# An antibody Fv against a bacterial molybdopterin synthase sulfur carrier subunit

Our starting design laid its CDR-H3 across the strands of the target, a bacterial molybdopterin synthase sulfur carrier subunit, while VL met a neighbouring loop. Every structure and outcome here came from computation, and nothing was measured in an assay.

Target: MTITVQFFALLRDRAGVGETKVSLPDGMTVEQAVDRLTAQFPAIVGAVSRIAFAVNREYADGQTILHDGDELALIPPVSGG

Starting design: VH: QVQLVQSGAEVKKPGSSVKVSCKASGGSISDYSISWVRQAPGQGLEWMGWIIPVIGMTNYAQKFQGRVIITADESSNTAYMELNSLKSEDTAVYYCAKDEIEKVEEFYIPADGILDIWGQGTMVTVSS VL: DIVLTQTPLSLPVSLGDQASISCRSSQSLLDSDGDNDLHWYLQKPGQSPKLLIYKASNRDSGVPDRFSGSGSGTDFTLKISRVEAEDLGVYFCSQTSRYFTYTFGAGTKLELK

This is the structural model for those sequences.
Amino acid sequence: MTITVQFFALLRDRAGVGETKVSLPDGMTVEQAVDRLTAQFPAIVGAVSRIAFAVNREYADGQTILHDGDELALIPPVSGG
Amino acid sequence: QVQLVQSGAEVKKPGSSVKVSCKASGGSISDYSISWVRQAPGQGLEWMGWIIPVIGMTNYAQKFQGRVIITADESSNTAYMELNSLKSEDTAVYYCAKDEIEKVEEFYIPADGILDIWGQGTMVTVSS
Amino acid sequence: DIVLTQTPLSLPVSLGDQASISCRSSQSLLDSDGDNDLHWYLQKPGQSPKLLIYKASNRDSGVPDRFSGSGSGTDFTLKISRVEAEDLGVYFCSQTSRYFTYTFGAGTKLELK
Repeated sequence: MTITVQFFALLRDRAGVGETKVSLPDGMTVEQAVDRLTAQFPAIVGAVSRIAFAVNREYADGQTILHDGDELALIPPVSGG
Repeated sequence: QVQLVQSGAEVKKPGSSVKVSCKASGGSISDYSISWVRQAPGQGLEWMGWIIPVIGMTNYAQKFQGRVIITADESSNTAYMELNSLKSEDTAVYYCAKDEIEKVEEFYIPADGILDIWGQGTMVTVSS
Repeated sequence: DIVLTQTPLSLPVSLGDQASISCRSSQSLLDSDGDNDLHWYLQKPGQSPKLLIYKASNRDSGVPDRFSGSGSGTDFTLKISRVEAEDLGVYFCSQTSRYFTYTFGAGTKLELK
């Protein structure tokens, strides 16, 4: 399956892009997708310790199953709060 | 300072539902996330879920997914937790507690994971 | 899922003793800001939990300086330099996972021996 990953705030800066298309095995969860993304984008590793997710602009958790064409938003906390 | 005041104790039969209220004063629930945490007699604390009232978004602990419904009414400044299909194991004190929220572009998330203000608790007893 | 393991589960003390409570996390709680997202709560008998220490080492407003938190990553400690009667109760450590789910340790009961 191919999904669109959107990086917000600190994650956008570290990834060097605001979004990217990613090929994944079918039936992956959000948690599994994030683990693969840290391998592809090593600079985000320290910034994914606490993040929220949205799938197709609805909040999701790490166990949410992704489907072909989904949009996965990675939403980190803002520092200095 | 914000205060959270919960509805009174309830006695329920197995298979029924309970809806506990959590009213805020001294602040607007629209500025916070509201978590629900329960404590069975003599046991520890167990997080059930939260709501971010300003956008109506919820997040539930996997254990309670499908049984818990968390809602908010901004006009009454009140959050609610409804637990369905009650069992004797659901006998507990139910707390509401607040965390700050953080806006990240078009999204809201809990800020620090800190539950700084807690309600007084609501005893729910499930017995035959 | 992140597991928090507290030790001991029961800590009998005399008033004036130093007390030390451990919380170990199955995963690092160090965030990208360099903060440890580990918090401590005290639940006195018959009361709601109250925030005591946030982000591993910061005392909440009104918390006496005899309480101190320390640690980083996976190993955290709460210390009470001289236990007073008002300190008796159950201490919980807490964290928020990267999915904004909250986890509590099982608790440590501080009680008179």

Numbering runs sequentially along each chain, without an antibody scheme. VH Phe107 lay on a largely hydrophobic target patch, flanked by salt bridges from VH Glu105 to target Arg12 and VH Glu106 to target Arg57. CDR-H2 leaned on target Tyr59, and VL gathered around target Arg50. Each variant was built from, and compared with, the best design so far, the incumbent.

## CDR-H3 and the target's strands

We began with VH N59K+F107I+D112E. Phe107 had packed on target Phe8, Ala54, Tyr59 and Ile75, Asp112 had grazed target Arg50, and Asn59 had no lasting contact. Predicted affinity fell. No reliable pose emerged, so we could only suspect that isoleucine covered the patch less well than a flat ring.

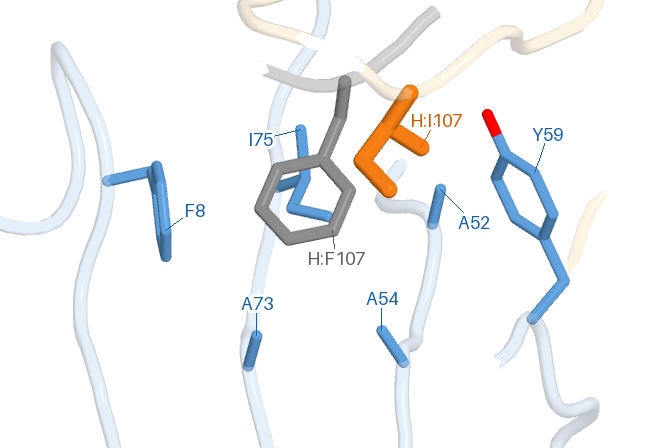
VH F107I near target Phe8, Ala54, Tyr59 and Ile75, with the old side chain gray, the new one orange and target residues blue. These views use one predicted model apiece and draw its polar contacts as dashes; only those that persist from model to model count as bonds in the text.

VH F107V + VL S32T changed the same phenylalanine and a serine that brushed target Leu10, Arg14, Gly46 and Ala47. The modelled interface deteriorated. Its geometry was uncertain, but valine may have been too short to span the patch.

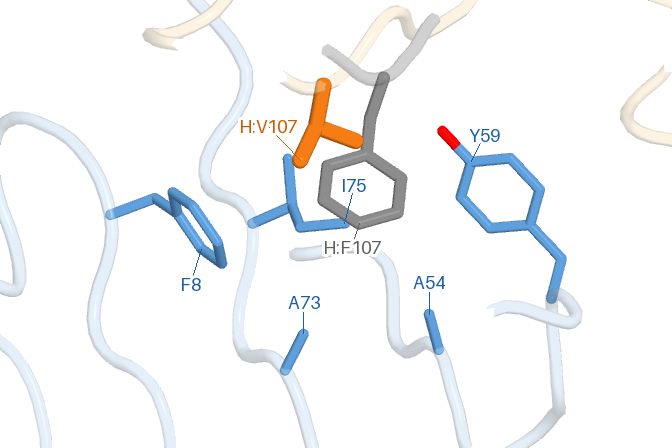
VH F107V beside target Phe8, Ala54, Tyr59 and Ile75.

In VH E106L+I109L, the glutamate had paired with target Arg57 and the isoleucine had rested on target Ala52 and Pro77. This variant was expected to be a weaker binder. It could not be placed reliably; leucine's inability to form a salt bridge was one possible cause.

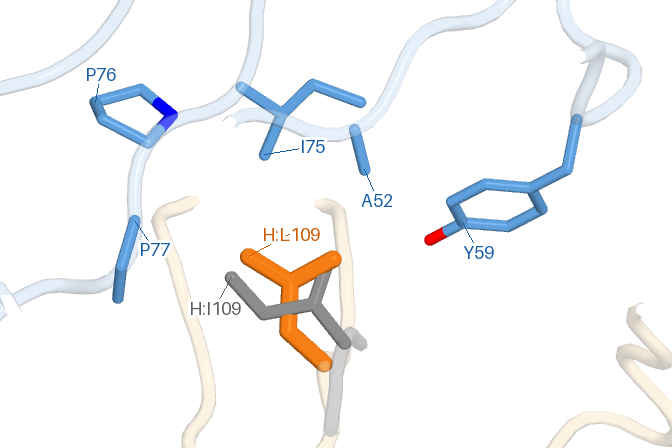
VH I109L near target Ala52, Ile75 and Pro77.

VH I109A+D112S + VL S97N altered that isoleucine again, with two residues at the fringe of target Arg50. Predicted affinity dropped. The pose was unresolved, though alanine plausibly left a gap over target Ala52 and Pro77.

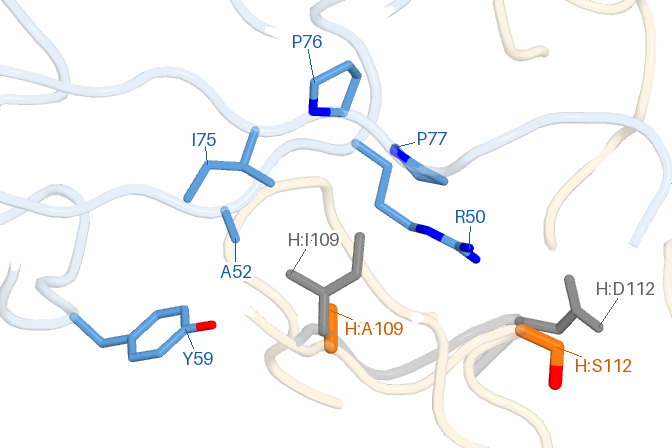
VH I109A+D112S, laid onto the earlier design's pose, near target Arg50, Ala52 and Pro77.

VH F107L+G113P replaced the ring on the patch and a glycine that skimmed target Arg50. The modelled interface deteriorated, with no trustworthy pose. Leucine lacks an aromatic face and proline restricts the backbone, so either could have been responsible.

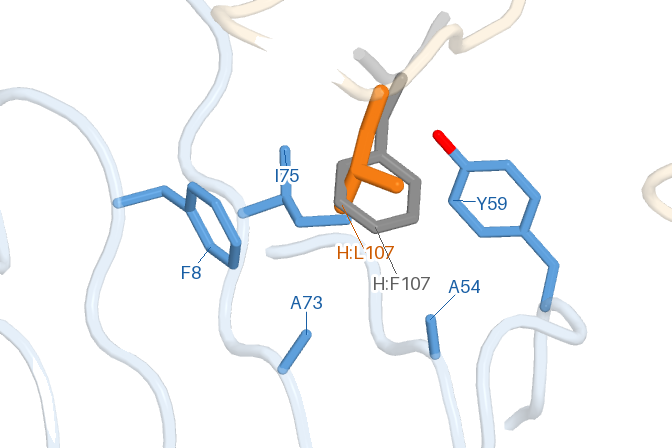
VH F107L against target Phe8, Ala54, Tyr59 and Ile75.

Next came VH F107W + VL D37E+R98H. Besides Phe107's packing, Asp37 had formed a salt bridge with target Arg50. Arg98 had paired with target Asp35, packed on target Ser49 and shared a backbone hydrogen bond with target Ile51. Predicted affinity rose, and this variant became the incumbent.

Trp107 kept the old contacts and reached target Arg57. Glu37 kept its salt bridge and now also packed on Arg50, whereas His98 only grazed Ser49, and VH Val104 left target Val78. The broader ring and longer acid may have outweighed those losses, but their shares could not be separated.

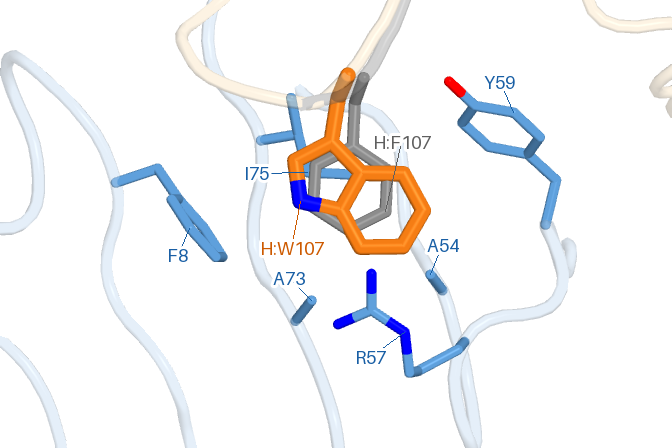
VH F107W among target Phe8, Ala54, Arg57, Tyr59, Ala73 and Ile75.

VH E106D+Y108S shortened the partner of target Arg57 and a tyrosine whose backbone hydrogen-bonded to target Tyr59. Predicted affinity fell sharply. Lacking a dependable pose, we could only guess that aspartate fell short or that the tyrosine had supported the loop's shape.

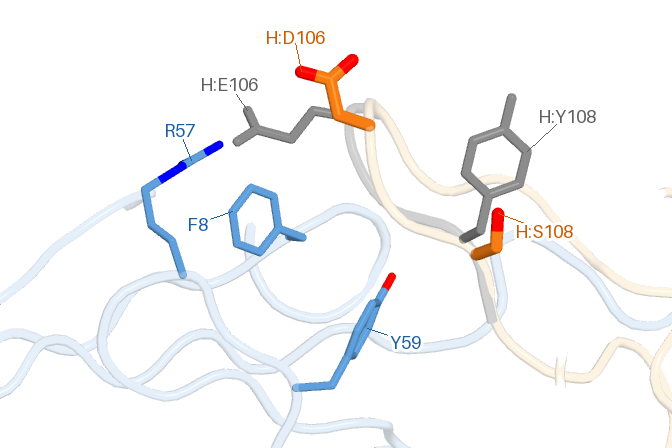
VH E106D+Y108S near target Phe8, Arg57 and Tyr59.

VH W107E + VL E37S+H98N revisited the newly changed positions, which lay on the patch, on target Arg50 and just beside target Ser49, respectively. The modelled interface deteriorated greatly. No convincing pose formed, perhaps because a charge now faced hydrophobic residues while Arg50 lost an acidic partner.

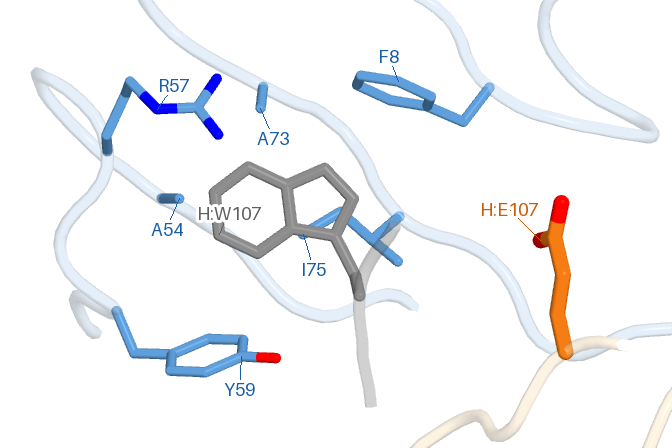
VH W107E, laid onto the earlier design's pose, near target Phe8, Tyr59 and Ile75.

VH W107V + VL Y99T exchanged the tryptophan on the patch and a tyrosine that packed on target Glu31 and Phe53 and bonded, backbone to backbone, with target Ile51. A much weaker binder was expected. Placement was uncertain, but trading both rings for small side chains probably sacrificed packing.

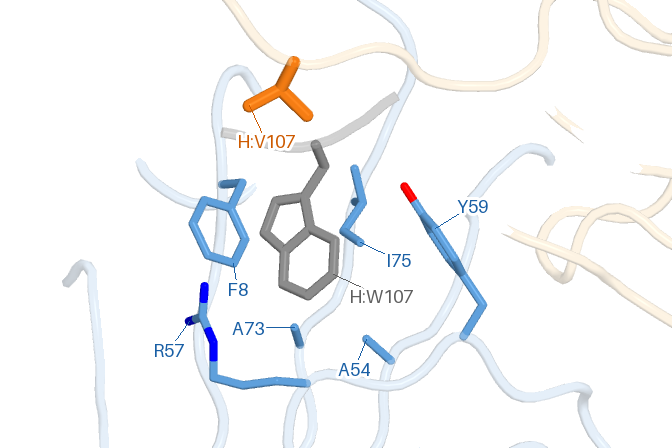
VH W107V, laid onto the earlier design's pose, near target Phe8, Ala54 and Tyr59.

VH W107F + VL S97D restored the original ring on the patch and changed a serine that lightly touched target Ser49 and Ile51. Predicted affinity fell steeply, and the pose was unreliable. The smaller ring may have contributed, as might a new charge beside the target's loop.

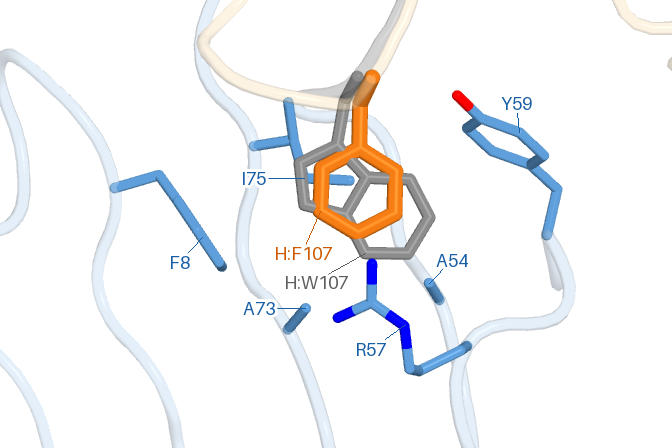
VH W107F beside target Phe8, Arg57, Tyr59 and Ile75.

## CDR-L3 and the edges of the site

In VH T58Y + VL H98W, the threonine had only brushed target Tyr59, and the histidine target Ser49. The modelled interface deteriorated. Tyr58 made no lasting contact, while Trp98 packed on target Glu31 and shared a backbone hydrogen bond with Ser49. These contacts did not explain the decline.

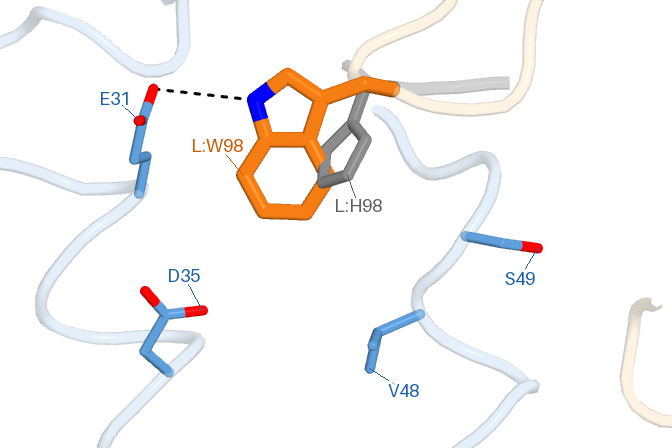
VL H98W near target Glu31, Asp35, Val48 and Ser49.

VH M57L+V104L + VL F100M swapped hydrophobic residues for other hydrophobic ones. Met57 had packed on target Tyr59, Val104 on target Ile75, and Phe100 on target Arg50, Ile51, Ala52 and Pro77. This variant was expected to bind far more weakly. With no credible pose, we could only suggest that shape mattered as well as hydrophobicity.

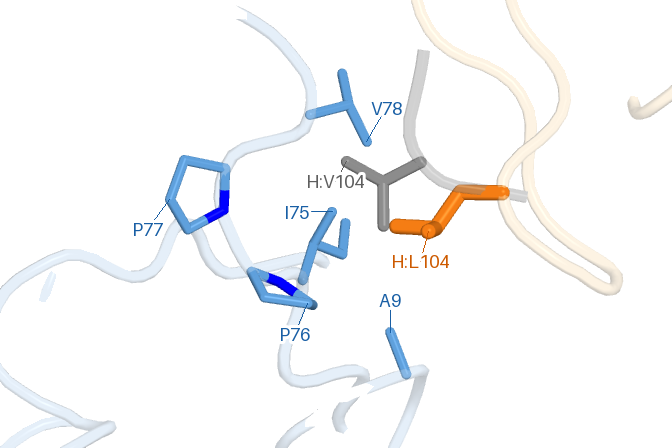
VH V104L near target Ile75, Pro76, Pro77 and Val78.

VH V104D+I109M changed two residues that rested on target Ile75, the isoleucine also touching target Ala52 and Pro77. Predicted affinity dropped heavily. The pose was in doubt, but an aspartate on this nonpolar surface would probably have paid to shed its water.

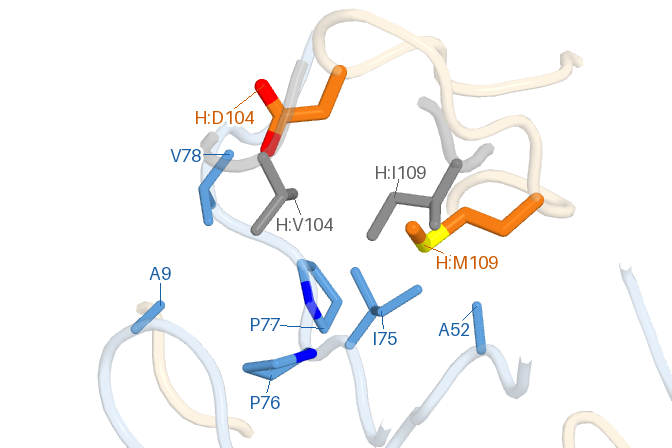
VH V104D+I109M near target Ala52, Ile75 and Pro77.

Then came VH I55W+Y108K + VL F100Y. Ile55 had packed on target Tyr59, Tyr108's backbone had bonded to it, and Phe100 had covered target Arg50, Ile51, Ala52 and Pro77. The modelled interface deteriorated severely. No firm pose was available to apportion the loss, though a bulky ring or new charge near Tyr59 could have disturbed the fit.

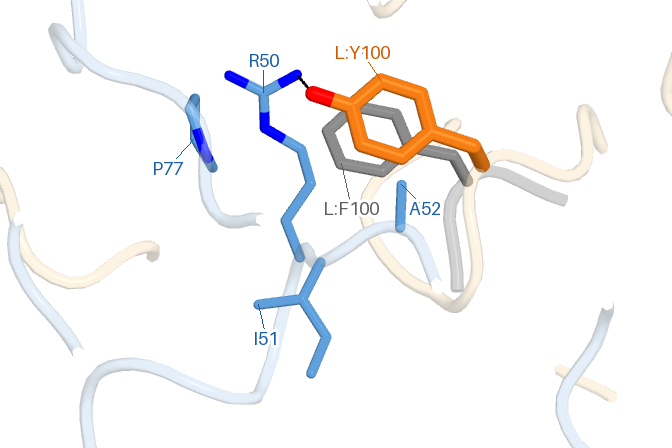
VL F100Y beside target Arg50, Ile51, Ala52 and Pro77.

VH E105D + VL F100Y repeated that VL mutation in different company. Glu105 had packed on target Phe8, bonded to the backbone of target Ala9 and paired with target Arg12. Predicted affinity was essentially unchanged, and the incumbent stayed.

Asp105 preserved those interactions and added packing on Ala9. Tyr100 left target Pro77 but hydrogen-bonded to target Arg50. Both mutations seemed tolerable, which pointed toward the VH mutations as the trouble in the previous variant.

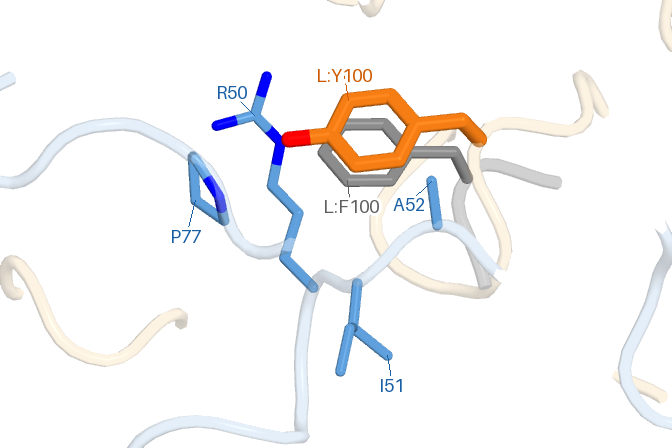
VL F100Y with target Arg50, Ile51, Ala52 and Pro77.

VH T58Q + VL F100S changed the threonine at the edge of target Tyr59 and the same phenylalanine over target Arg50, Ile51, Ala52 and Pro77. The modelled interface improved greatly, giving us a new incumbent.

Gln58 still only grazed Tyr59, but Ser100 lay against a different target residue, Asp61. VH Asn59 gained packing on Tyr59, VH Glu106 on target Phe8 and VH Trp107 on target Ala73, while VL Tyr99 left target Phe53. Removing the ring may have let the Fv settle differently, although neither mutation was tested alone.

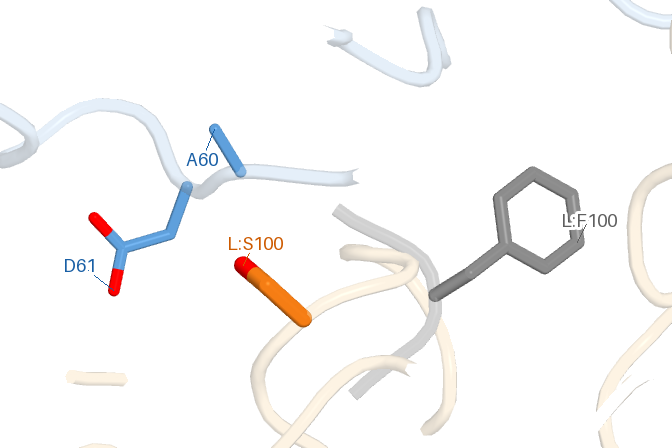
VL F100S near target Ala60 and Asp61, with the old binder laid onto the new pose.

## CDR-L1 and its neighbours

We turned to VL S32Y+T101P. Ser32 had by now packed on target Val48, bonded through its backbone to target Ser49 and hydrogen-bonded to the backbone of target Gly80. Thr101 had no stable contact. The variant was expected to be a stronger binder and took over as incumbent.

Tyr32 kept the Ser49 bond, packed on target Leu10, Arg14, Gly46 and Ala47, and hydrogen-bonded to Arg14. Pro101 replaced Ser100 against target Asp61, which VH Gln62 now also packed on and hydrogen-bonded to. Tyrosine's ring and hydroxyl seemed suited to that partly polar surface, and proline may have steadied CDR-L3.

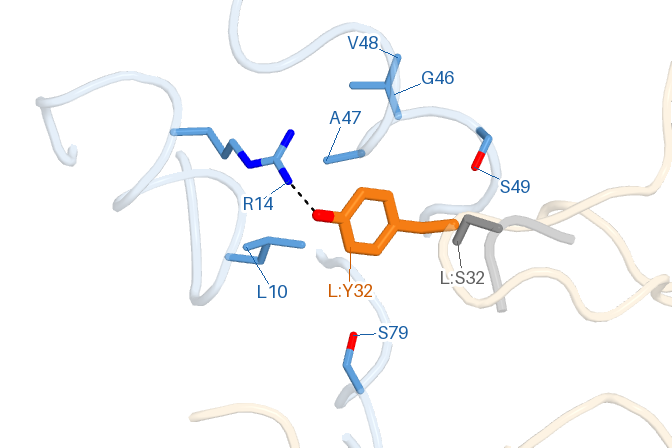
VL S32Y among target Leu10, Arg14, Gly46, Ala47 and Ser49.

VH W107F + VL D31Y+P101I altered the tryptophan on the patch, an aspartate packed on target Arg50 and the proline on target Asp61. Predicted affinity fell a long way.

Phe107 held the patch but missed target Arg57, Tyr31 touched Arg50 and target Ala47, and Ile101 stayed on Asp61. Despite some new CDR-H3 contacts, hydrogen bonds vanished from VH Ala111 to Arg50 and from VL Tyr32 to target Arg14 and Ser49. Those lost bonds and the smaller ring could have accounted for the fall.

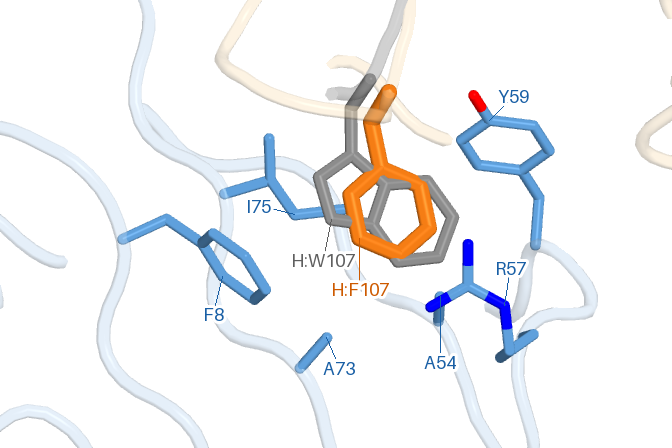
VH W107F among target Phe8, Ala54, Arg57, Tyr59, Ala73 and Ile75.

## The whole interface

The best design carried VH T58Q+F107W and VL S32Y+D37E+R98H+F100S+T101P. Its modelled interface was confident, and it was expected to be a far stronger binder than the start.

Final design: VH: QVQLVQSGAEVKKPGSSVKVSCKASGGSISDYSISWVRQAPGQGLEWMGWIIPVIGMQNYAQKFQGRVIITADESSNTAYMELNSLKSEDTAVYYCAKDEIEKVEEWYIPADGILDIWGQGTMVTVSS VL: DIVLTQTPLSLPVSLGDQASISCRSSQSLLDYDGDNELHWYLQKPGQSPKLLIYKASNRDSGVPDRFSGSGSGTDFTLKISRVEAEDLGVYFCSQTSHYSPYTFGAGTKLELK

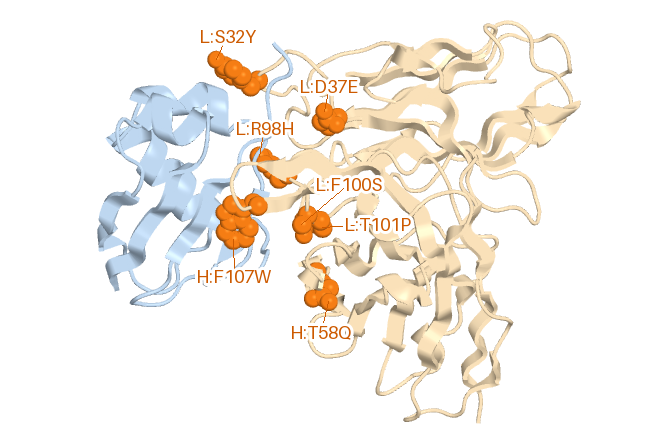
The final complex, with the target pale blue, the binder pale orange and side chains that differ from the start as orange spheres.

Since mutations always came in groups, the lessons for single positions remained inferences. The predictions favored a broad aromatic, preferably tryptophan, at VH 107, covering target Phe8, Ala54, Arg57, Tyr59, Ala73 and Ile75. Around it they favored an acid at VH 105 for target Arg12, valine at VH 104 on Ile75, and VH Ile55 and Met57 against Tyr59.

On VL they favored glutamate at 37 for target Arg50, with His98 and Tyr99 lining the same target loop, and tyrosine at 32 reaching target Leu10 and Arg14. Near target Asp61, they favored a small serine at VL 100 followed by proline.

They argued against aliphatic residues at VH 107, acids at VH 104 or 107, and replacing VH Glu106, Tyr108 or Ile109, though those variants lacked reliable poses. Nor did they reward bulk everywhere: the variant with larger rings at VH 58 and VL 98 was expected to bind more weakly.